Substitutions in a minibinder against a TlpA family reductase

The target was a TlpA family protein disulfide reductase from Gammaproteobacteria, or possibly one domain of it. Its site combined a largely hydrophobic N-terminal helix with nearby loops and helices bearing aromatic, aliphatic and polar side chains.

Target sequence: MSEPVRPWRRRLLEILVVVTVVAGIQAWRARDLLPADQRTPAPPFALTDLQGRDWSHAALAGRPTVLYFFAPWCGVCAASSPQLRWFHRWRGDDVQVLLVGLDWSHVDELRAYATRHRLGMPVLVGDRGVAADWRIQGYPTYYVIDREGRVARRDVGITTTAGLWMRTVGL

Starting binder, 64 residues: DLRRKLRYLLYFELAHAAAQFYARRRNRDGDDFRYNRRLFYDRDTGEYTPFGRAELALYAAILA

This is the structural model for those sequences.
Amino acid sequence: MSEPVRPWRRRLLEILVVVTVVAGIQAWRARDLLPADQRTPAPPFALTDLQGRDWSHAALAGRPTVLYFFAPWCGVCAASSPQLRWFHRWRGDDVQVLLVGLDWSHVDELRAYATRHRLGMPVLVGDRGVAADWRIQGYPTYYVIDREGRVARRDVGITTTAGLWMRTVGL
Amino acid sequence: DLRRKLRYLLYFELAHAAAQFYARRRNRDGDDFRYNRRLFYDRDTGEYTPFGRAELALYAAILA
């Protein structure tokens, strides 16, 4: 006579299976992004933020950077903004957070988005060249760049403070 | 409930994977990453599509 599986072990098994499947789907969705191997240099860029400050790939050296790509019409991006604000508040001294606005029609869309979602970190005005170089195919997409300016992590879709924290630990 | 939120997250990831797969096939000729905008957001009306509204509802349920 076989013993029944304890309820807590079955629940743990179900949770682990779902987490594994979700992680697999996320990896599959990210497969065409830049390799997150700490050997791939961040593609060069030169962009202006909404305050007129100039930013380049040189700004990625020295500490880890979350480079977060969004579109002003992206609902998931907008809904994720509190998570991004909390991460910046907690980790902003150790981890640089830069947002790159893409797929906008007029730069005022980016300004309205930044004001509406109380974005305190720099918002860079992106273009199609940057989107192609960073292989952006959907929103939101972010990379974590290590202190040497190399791609360490990549992610697409739902953004949480915990996910950002986990992907920046040890860098 | 954590299991419910994980199911919603699974649905969200599957829907986006399907949308991403479908959009890549339609944009092979060099159209940019705007294809997921077409599936989730209608730029002509300034409104989310039914798929866009569904994904936002899933996301809200995950975060609630």

Binder helix 1 lay along the target's N-terminal helix, helix 2 met the loops around target Trp73 and Gln137, and helix 3 covered target Val76 and Ala79. All structures and effects reported here were computed predictions, not measurements. Each step made substitutions in the running best, initially the starting binder.

Step 1 combined Gln20Val in helix 1 with Asn36Gln in helix 2, and predicted binding was stronger. Position 20 gave up hydrogen bonds to target Arg29 and rested against target Gln137. The longer Gln36 reached target Trp73 and hydrogen-bonded to the backbone of target Gln137, which may have outweighed that loss. Both substitutions were kept.

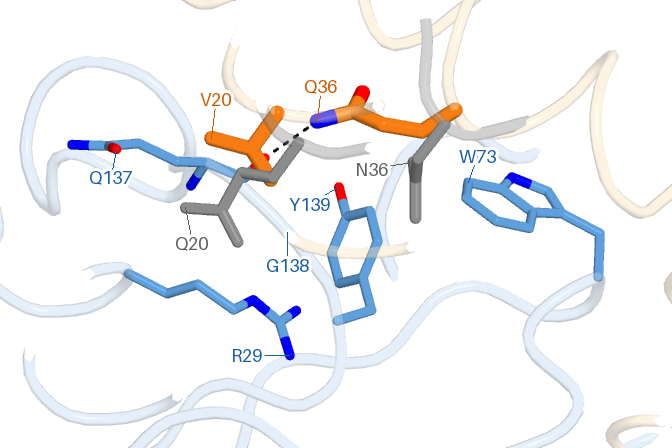
Gln20Val and Asn36Gln, with old side chains in gray, new ones in orange, and target Arg29, Trp73 and Gln137 in blue. Throughout, dashed lines are the polar contacts of just the one model drawn; the text follows the consensus of the predictions, so the two can differ.

Step 2 introduced Leu6Val, Phe33Arg and Tyr48His, and scored far below the running best. The binder could not be placed reliably. Previously, Leu6 had touched target Val18, while the loop residues Phe33 and Tyr48 had lain against target Tyr139 and Trp73, respectively. Reduced hydrophobic packing was a plausible cause.

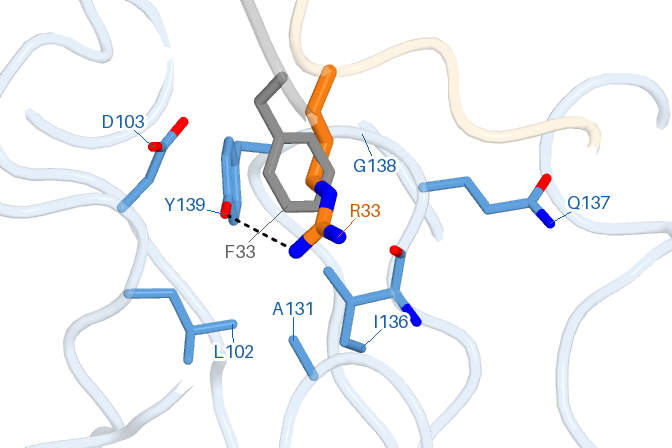
Phe33Arg beside target Asp103, Ile136, Gln137 and Tyr139.

In step 3, Leu6Phe, Glu13Lys and Leu14Phe, all in helix 1, were predicted to destabilize the complex severely. No dependable binding arrangement emerged. Glu13 had formed a salt bridge with target Arg29, which lysine would be expected to repel, and the new rings may have crowded target Val18 and Ile25.

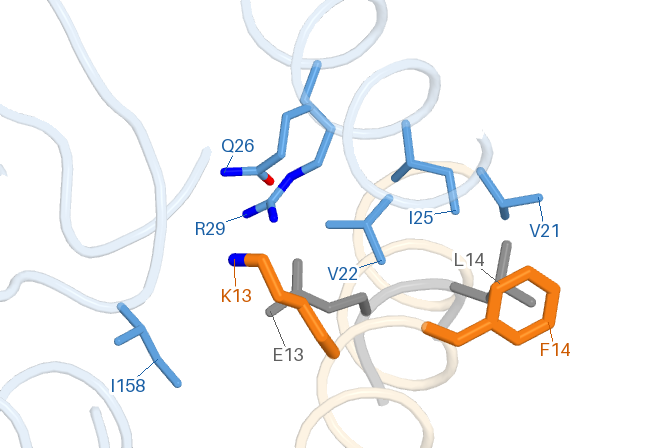
Glu13Lys and Leu14Phe opposite target Val22, Ile25 and Arg29.

Step 4, Phe33Asp with Arg37Asn, left predicted binding essentially unchanged and was not carried forward. Position 33 lost its packing, and position 37 in helix 2 exchanged a salt bridge with target Asp103 for a hydrogen bond to the backbone of target Tyr139. The binder shifted, bringing its Phe12 onto target Val76 and Ile158, perhaps in compensation.

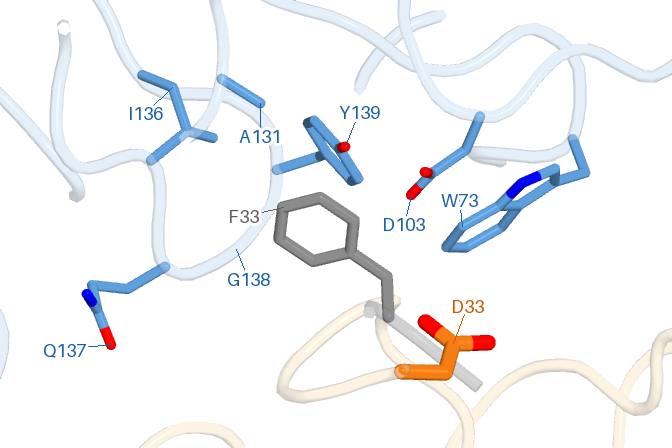
Phe33Asp near target Trp73, Asp103 and Tyr139.

With Ala17Pro and Ala60Arg in step 5, predicted binding was much weaker, and the binder's placement became uncertain. Ala17 had grazed target Ile25, Trp28 and Arg29, and Ala60 had grazed target Ala79. Proline lacks the backbone hydrogen-bond donor that a helix uses, so it may have distorted helix 1.

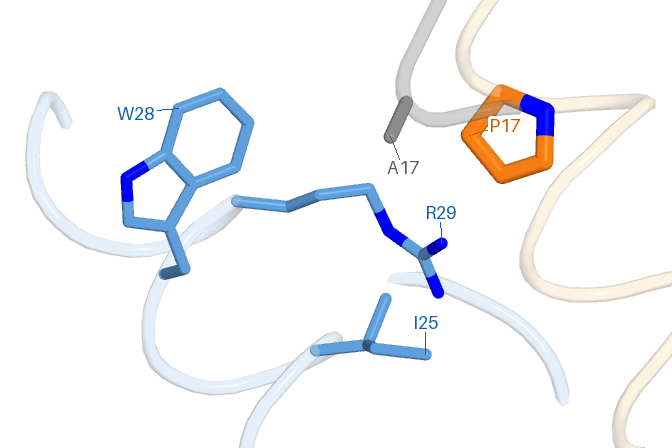
Ala17Pro facing target Ile25, Trp28 and Arg29.

Step 6 made Val20Gln and Phe21Tyr, and the modelled interface improved. The restored Gln20 again hydrogen-bonded to the side chain and backbone of target Arg29, while retaining contact with target Gln137. Tyr21 settled against target Trp28, which phenylalanine had only brushed. Either could have contributed, and both entered the running best.

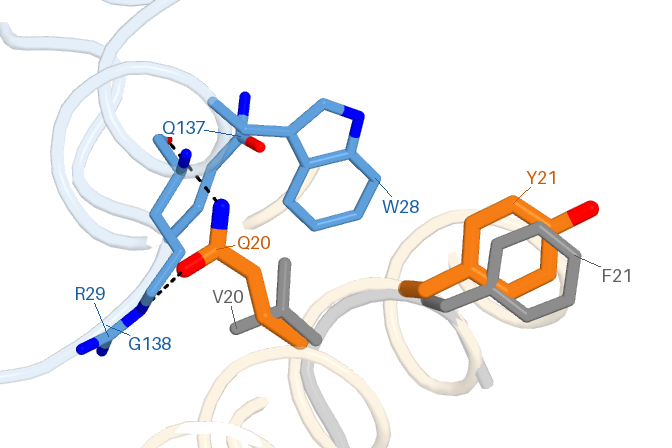
Val20Gln and Phe21Tyr with target Trp28, Arg29 and Gln137.

Leu10Phe and Asp29Asn, in step 7, scored about level with the running best and were not retained. Phe10 in helix 1 kept contact with target Val21 and added target Ile25, without evident benefit. Loop position 29 remained at the margin, near target Ala132.

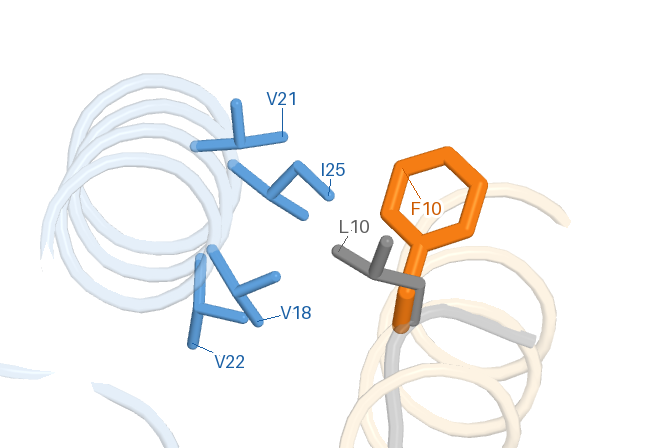
Leu10Phe alongside target Val18, Val21, Val22 and Ile25.

Step 8 paired Gln20His with Leu63Trp, and the modelled interface deteriorated sharply. His20 lacked glutamine's hydrogen bonds to target Arg29. In helix 3, Leu63 had fitted among target Ala79, Ser80, Gln83 and Ile158, whereas tryptophan touched only the last of these, suggesting that it was too bulky for the spot.

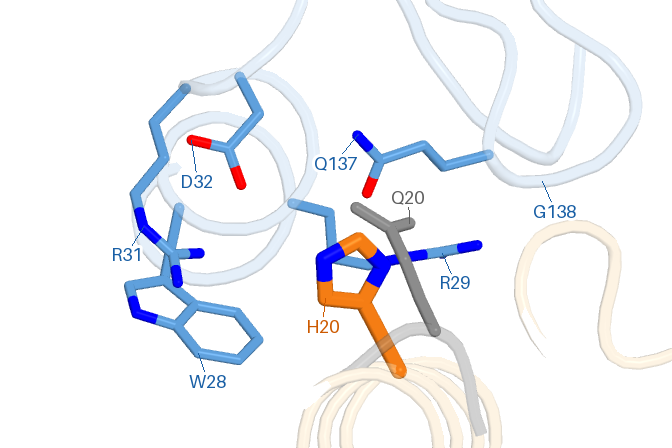
Gln20His near target Trp28, Arg29 and Gln137.

In step 9, Asp32Pro and Ala60Arg were predicted to stabilize the complex, and both were adopted. Arg60 in helix 3 lay against target Ala79, presumably through its aliphatic stem. Pro32 scarcely reached target Arg128 but may have stiffened its own loop. The tolerance of Arg60 here pointed to Pro17 as the likelier problem in step 5.

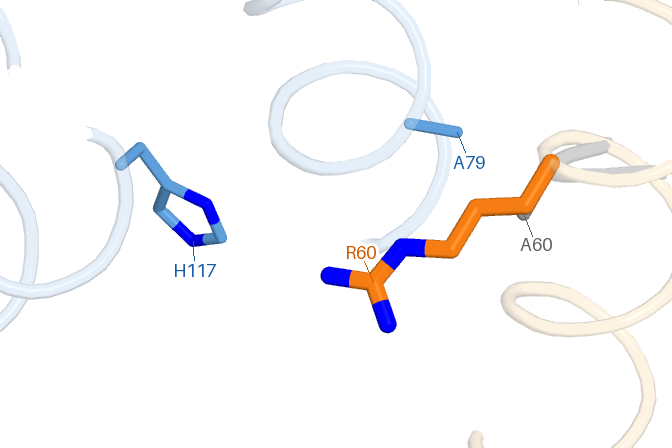
Ala60Arg with target Ala79 and His117.

Step 10 brought His16Gln, Phe33Ala and Arg34Tyr, and scored above the running best, which it replaced. Gln16 had less contact with target Val76 than histidine had, and position 34 made no consistent contact before or after. Ala33 retained only target Trp73 and Tyr139 as partners. Its small size may have let neighbors settle, since binder Pro32 now met target Gln137, and binder Gln36 moved its hydrogen bond to the backbone of target Tyr139.

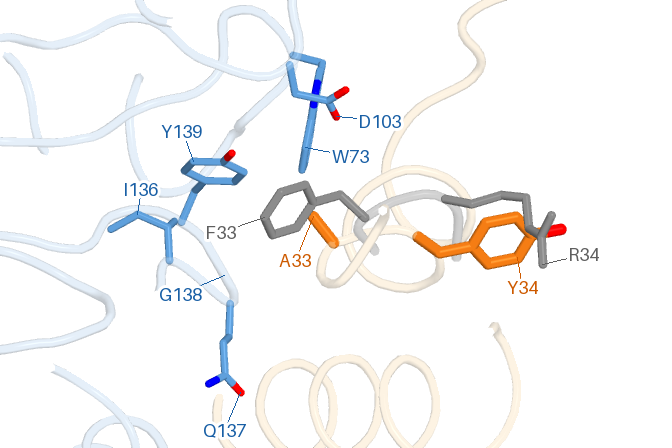
Phe33Ala and Arg34Tyr near target Trp73, Gln137 and Tyr139.

Predicted binding became much weaker in step 11, which is explained by neither substitution alone.

Leu6Phe and Tyr41Thr were the two substitutions of that step. Phe6 stayed on target Ile15 but exchanged target Val18 for Val19, while the short Thr41 lost the loop's aromatic contact with target Trp73. Phe6 had also featured in step 3, though never in isolation.

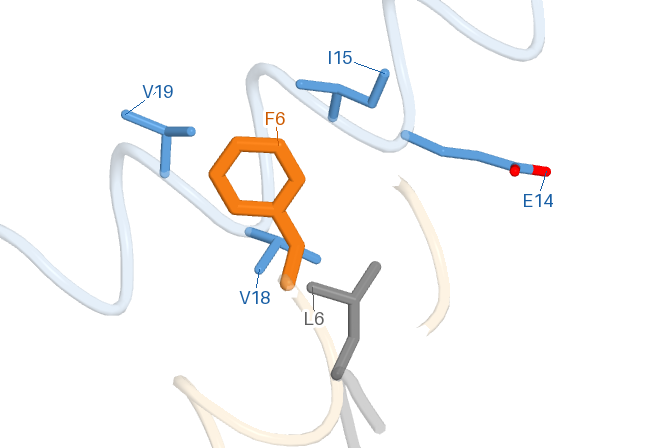
Leu6Phe beside target Ile15, Val18 and Val19.

Step 12 combined Asp31Glu, Ala33Pro and Arg37Leu, and the modelled interface deteriorated. Glu31 gained a salt bridge with target Arg128, but Pro33 left target Trp73 and Tyr139 for Gln137, and Leu37 could not pair with target Asp103. That pairing had been lost without net cost in step 4, so it was probably not the whole explanation.

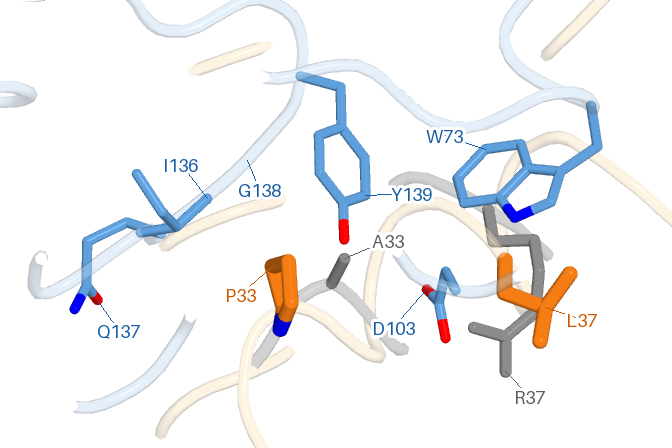
Ala33Pro and Arg37Leu with target Trp73, Asp103, Gln137 and Tyr139.

Ala17Tyr, Arg43His and Arg60Tyr, in step 13, scored far below the running best. Tyr17 kept contact with target Trp28 but not Arg29, and may have been too large between the two helices. Loop residue His43 touched target Trp73 in place of arginine's salt bridge and hydrogen bond to target Asp103. Tyr60 still met target Ala79.

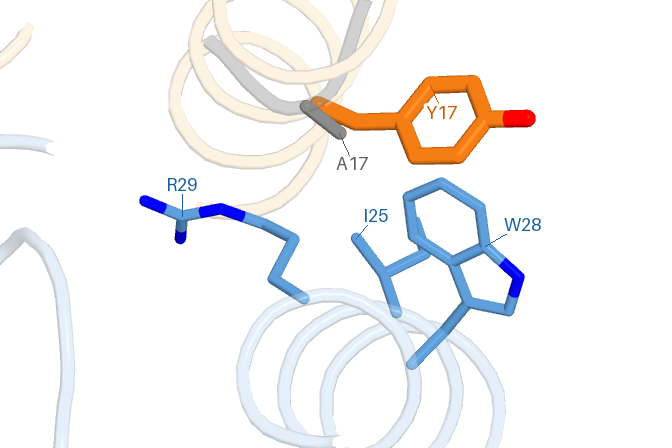
Ala17Tyr facing target Ile25, Trp28 and Arg29.

Step 14 introduced Arg3Trp, Gln36Asn and Arg37Gly, and predicted binding was weaker. Trp3 spread over the target's N-terminal helix but forfeited a salt bridge with target Glu14. The shorter Asn36 hydrogen-bonded to the backbone of target Gln137 and lost target Trp73 and Tyr139. Gly37 gave up the bridge to target Asp103 and may also have loosened helix 2.

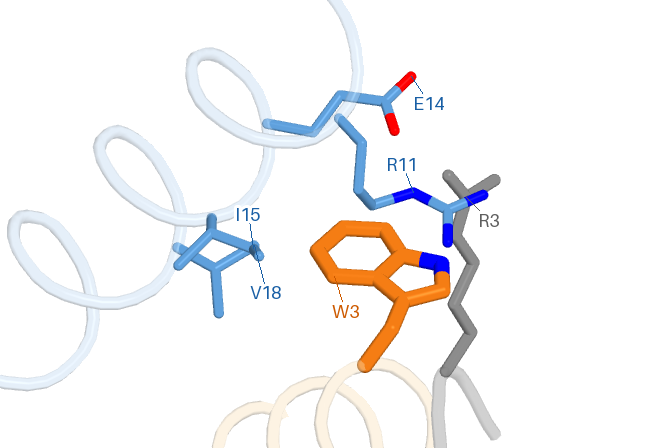
Arg3Trp with target Arg11, Glu14, Ile15 and Val18, the old binder overlaid on the new pose.

In step 15, Gln16Glu, Gln36Val and Leu63Ser were predicted to destabilize the complex greatly. Glu16 formed a salt bridge with target Arg29, but losses elsewhere apparently outweighed it. Val36 lacked glutamine's reach and its hydrogen bond to target Tyr139, and the small, polar Ser63 no longer covered target Ala79, Gln83 and Ile158.

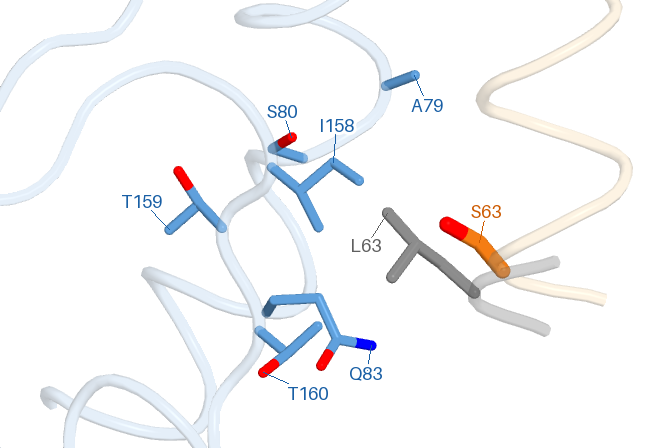
Leu63Ser near target Ala79, Gln83 and Ile158.

Step 16 made Leu10Trp and Gln20Tyr, and the modelled interface deteriorated markedly. Trp10 touched target Val18 and Val21, as leucine had. Tyr20 hydrogen-bonded to target Asp32 instead of Arg29. Binder Leu14 and Ala17 lost contact with target Ile25 and Arg29, respectively, suggesting that the larger rings disturbed the fit of helix 1.

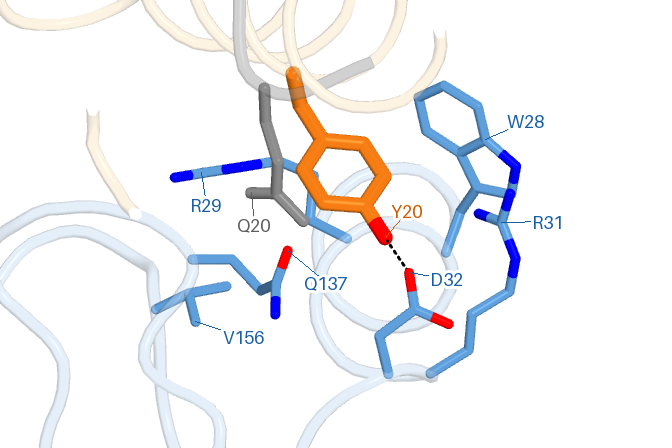
Gln20Tyr among target Trp28, Arg29, Asp32 and Gln137.

The design from step 10 was the best overall, with predicted binding far stronger than at the start and a confidently modelled interface. It carried His16Gln, Phe21Tyr, Asp32Pro, Phe33Ala, Arg34Tyr, Asn36Gln and Ala60Arg.

Final binder: DLRRKLRYLLYFELAQAAAQYYARRRNRDGDPAYYQRRLFYDRDTGEYTPFGRAELALYRAILA

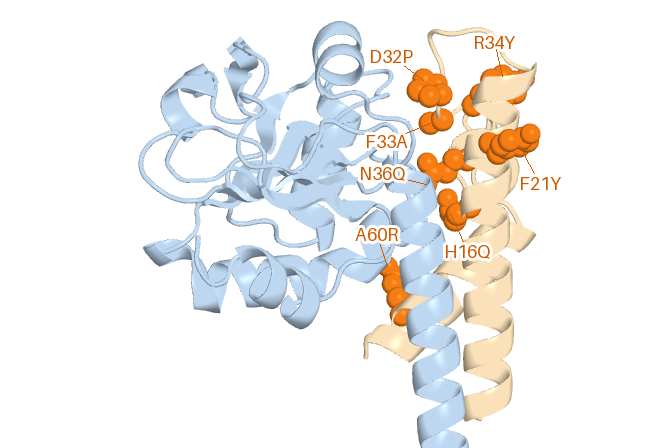
The final complex, with the target in pale blue, the binder in pale orange and side chains that differ from the start as orange spheres.

Because substitutions always came in groups, preferences at single positions remained inferences. Along the target's N-terminal helix, the predictions favored binder leucines at 6, 10 and 14, an acidic Glu13, a small Ala17, Gln20 for hydrogen bonds to target Arg29, and Tyr21 against target Trp28. Around target Trp73 and Tyr139, they favored a compact Pro32 and Ala33, the long amide of Gln36, and aromatic side chains at 41 and 48, with Arg37 and Arg43 facing target Asp103. In helix 3, they favored Leu63 between target Ala79 and Ile158, with Arg60 alongside. The predictions disfavored designs with proline or a large ring at 17, a positive charge at 13, aromatic residues at 6 or 20, or a much larger or smaller residue at 63.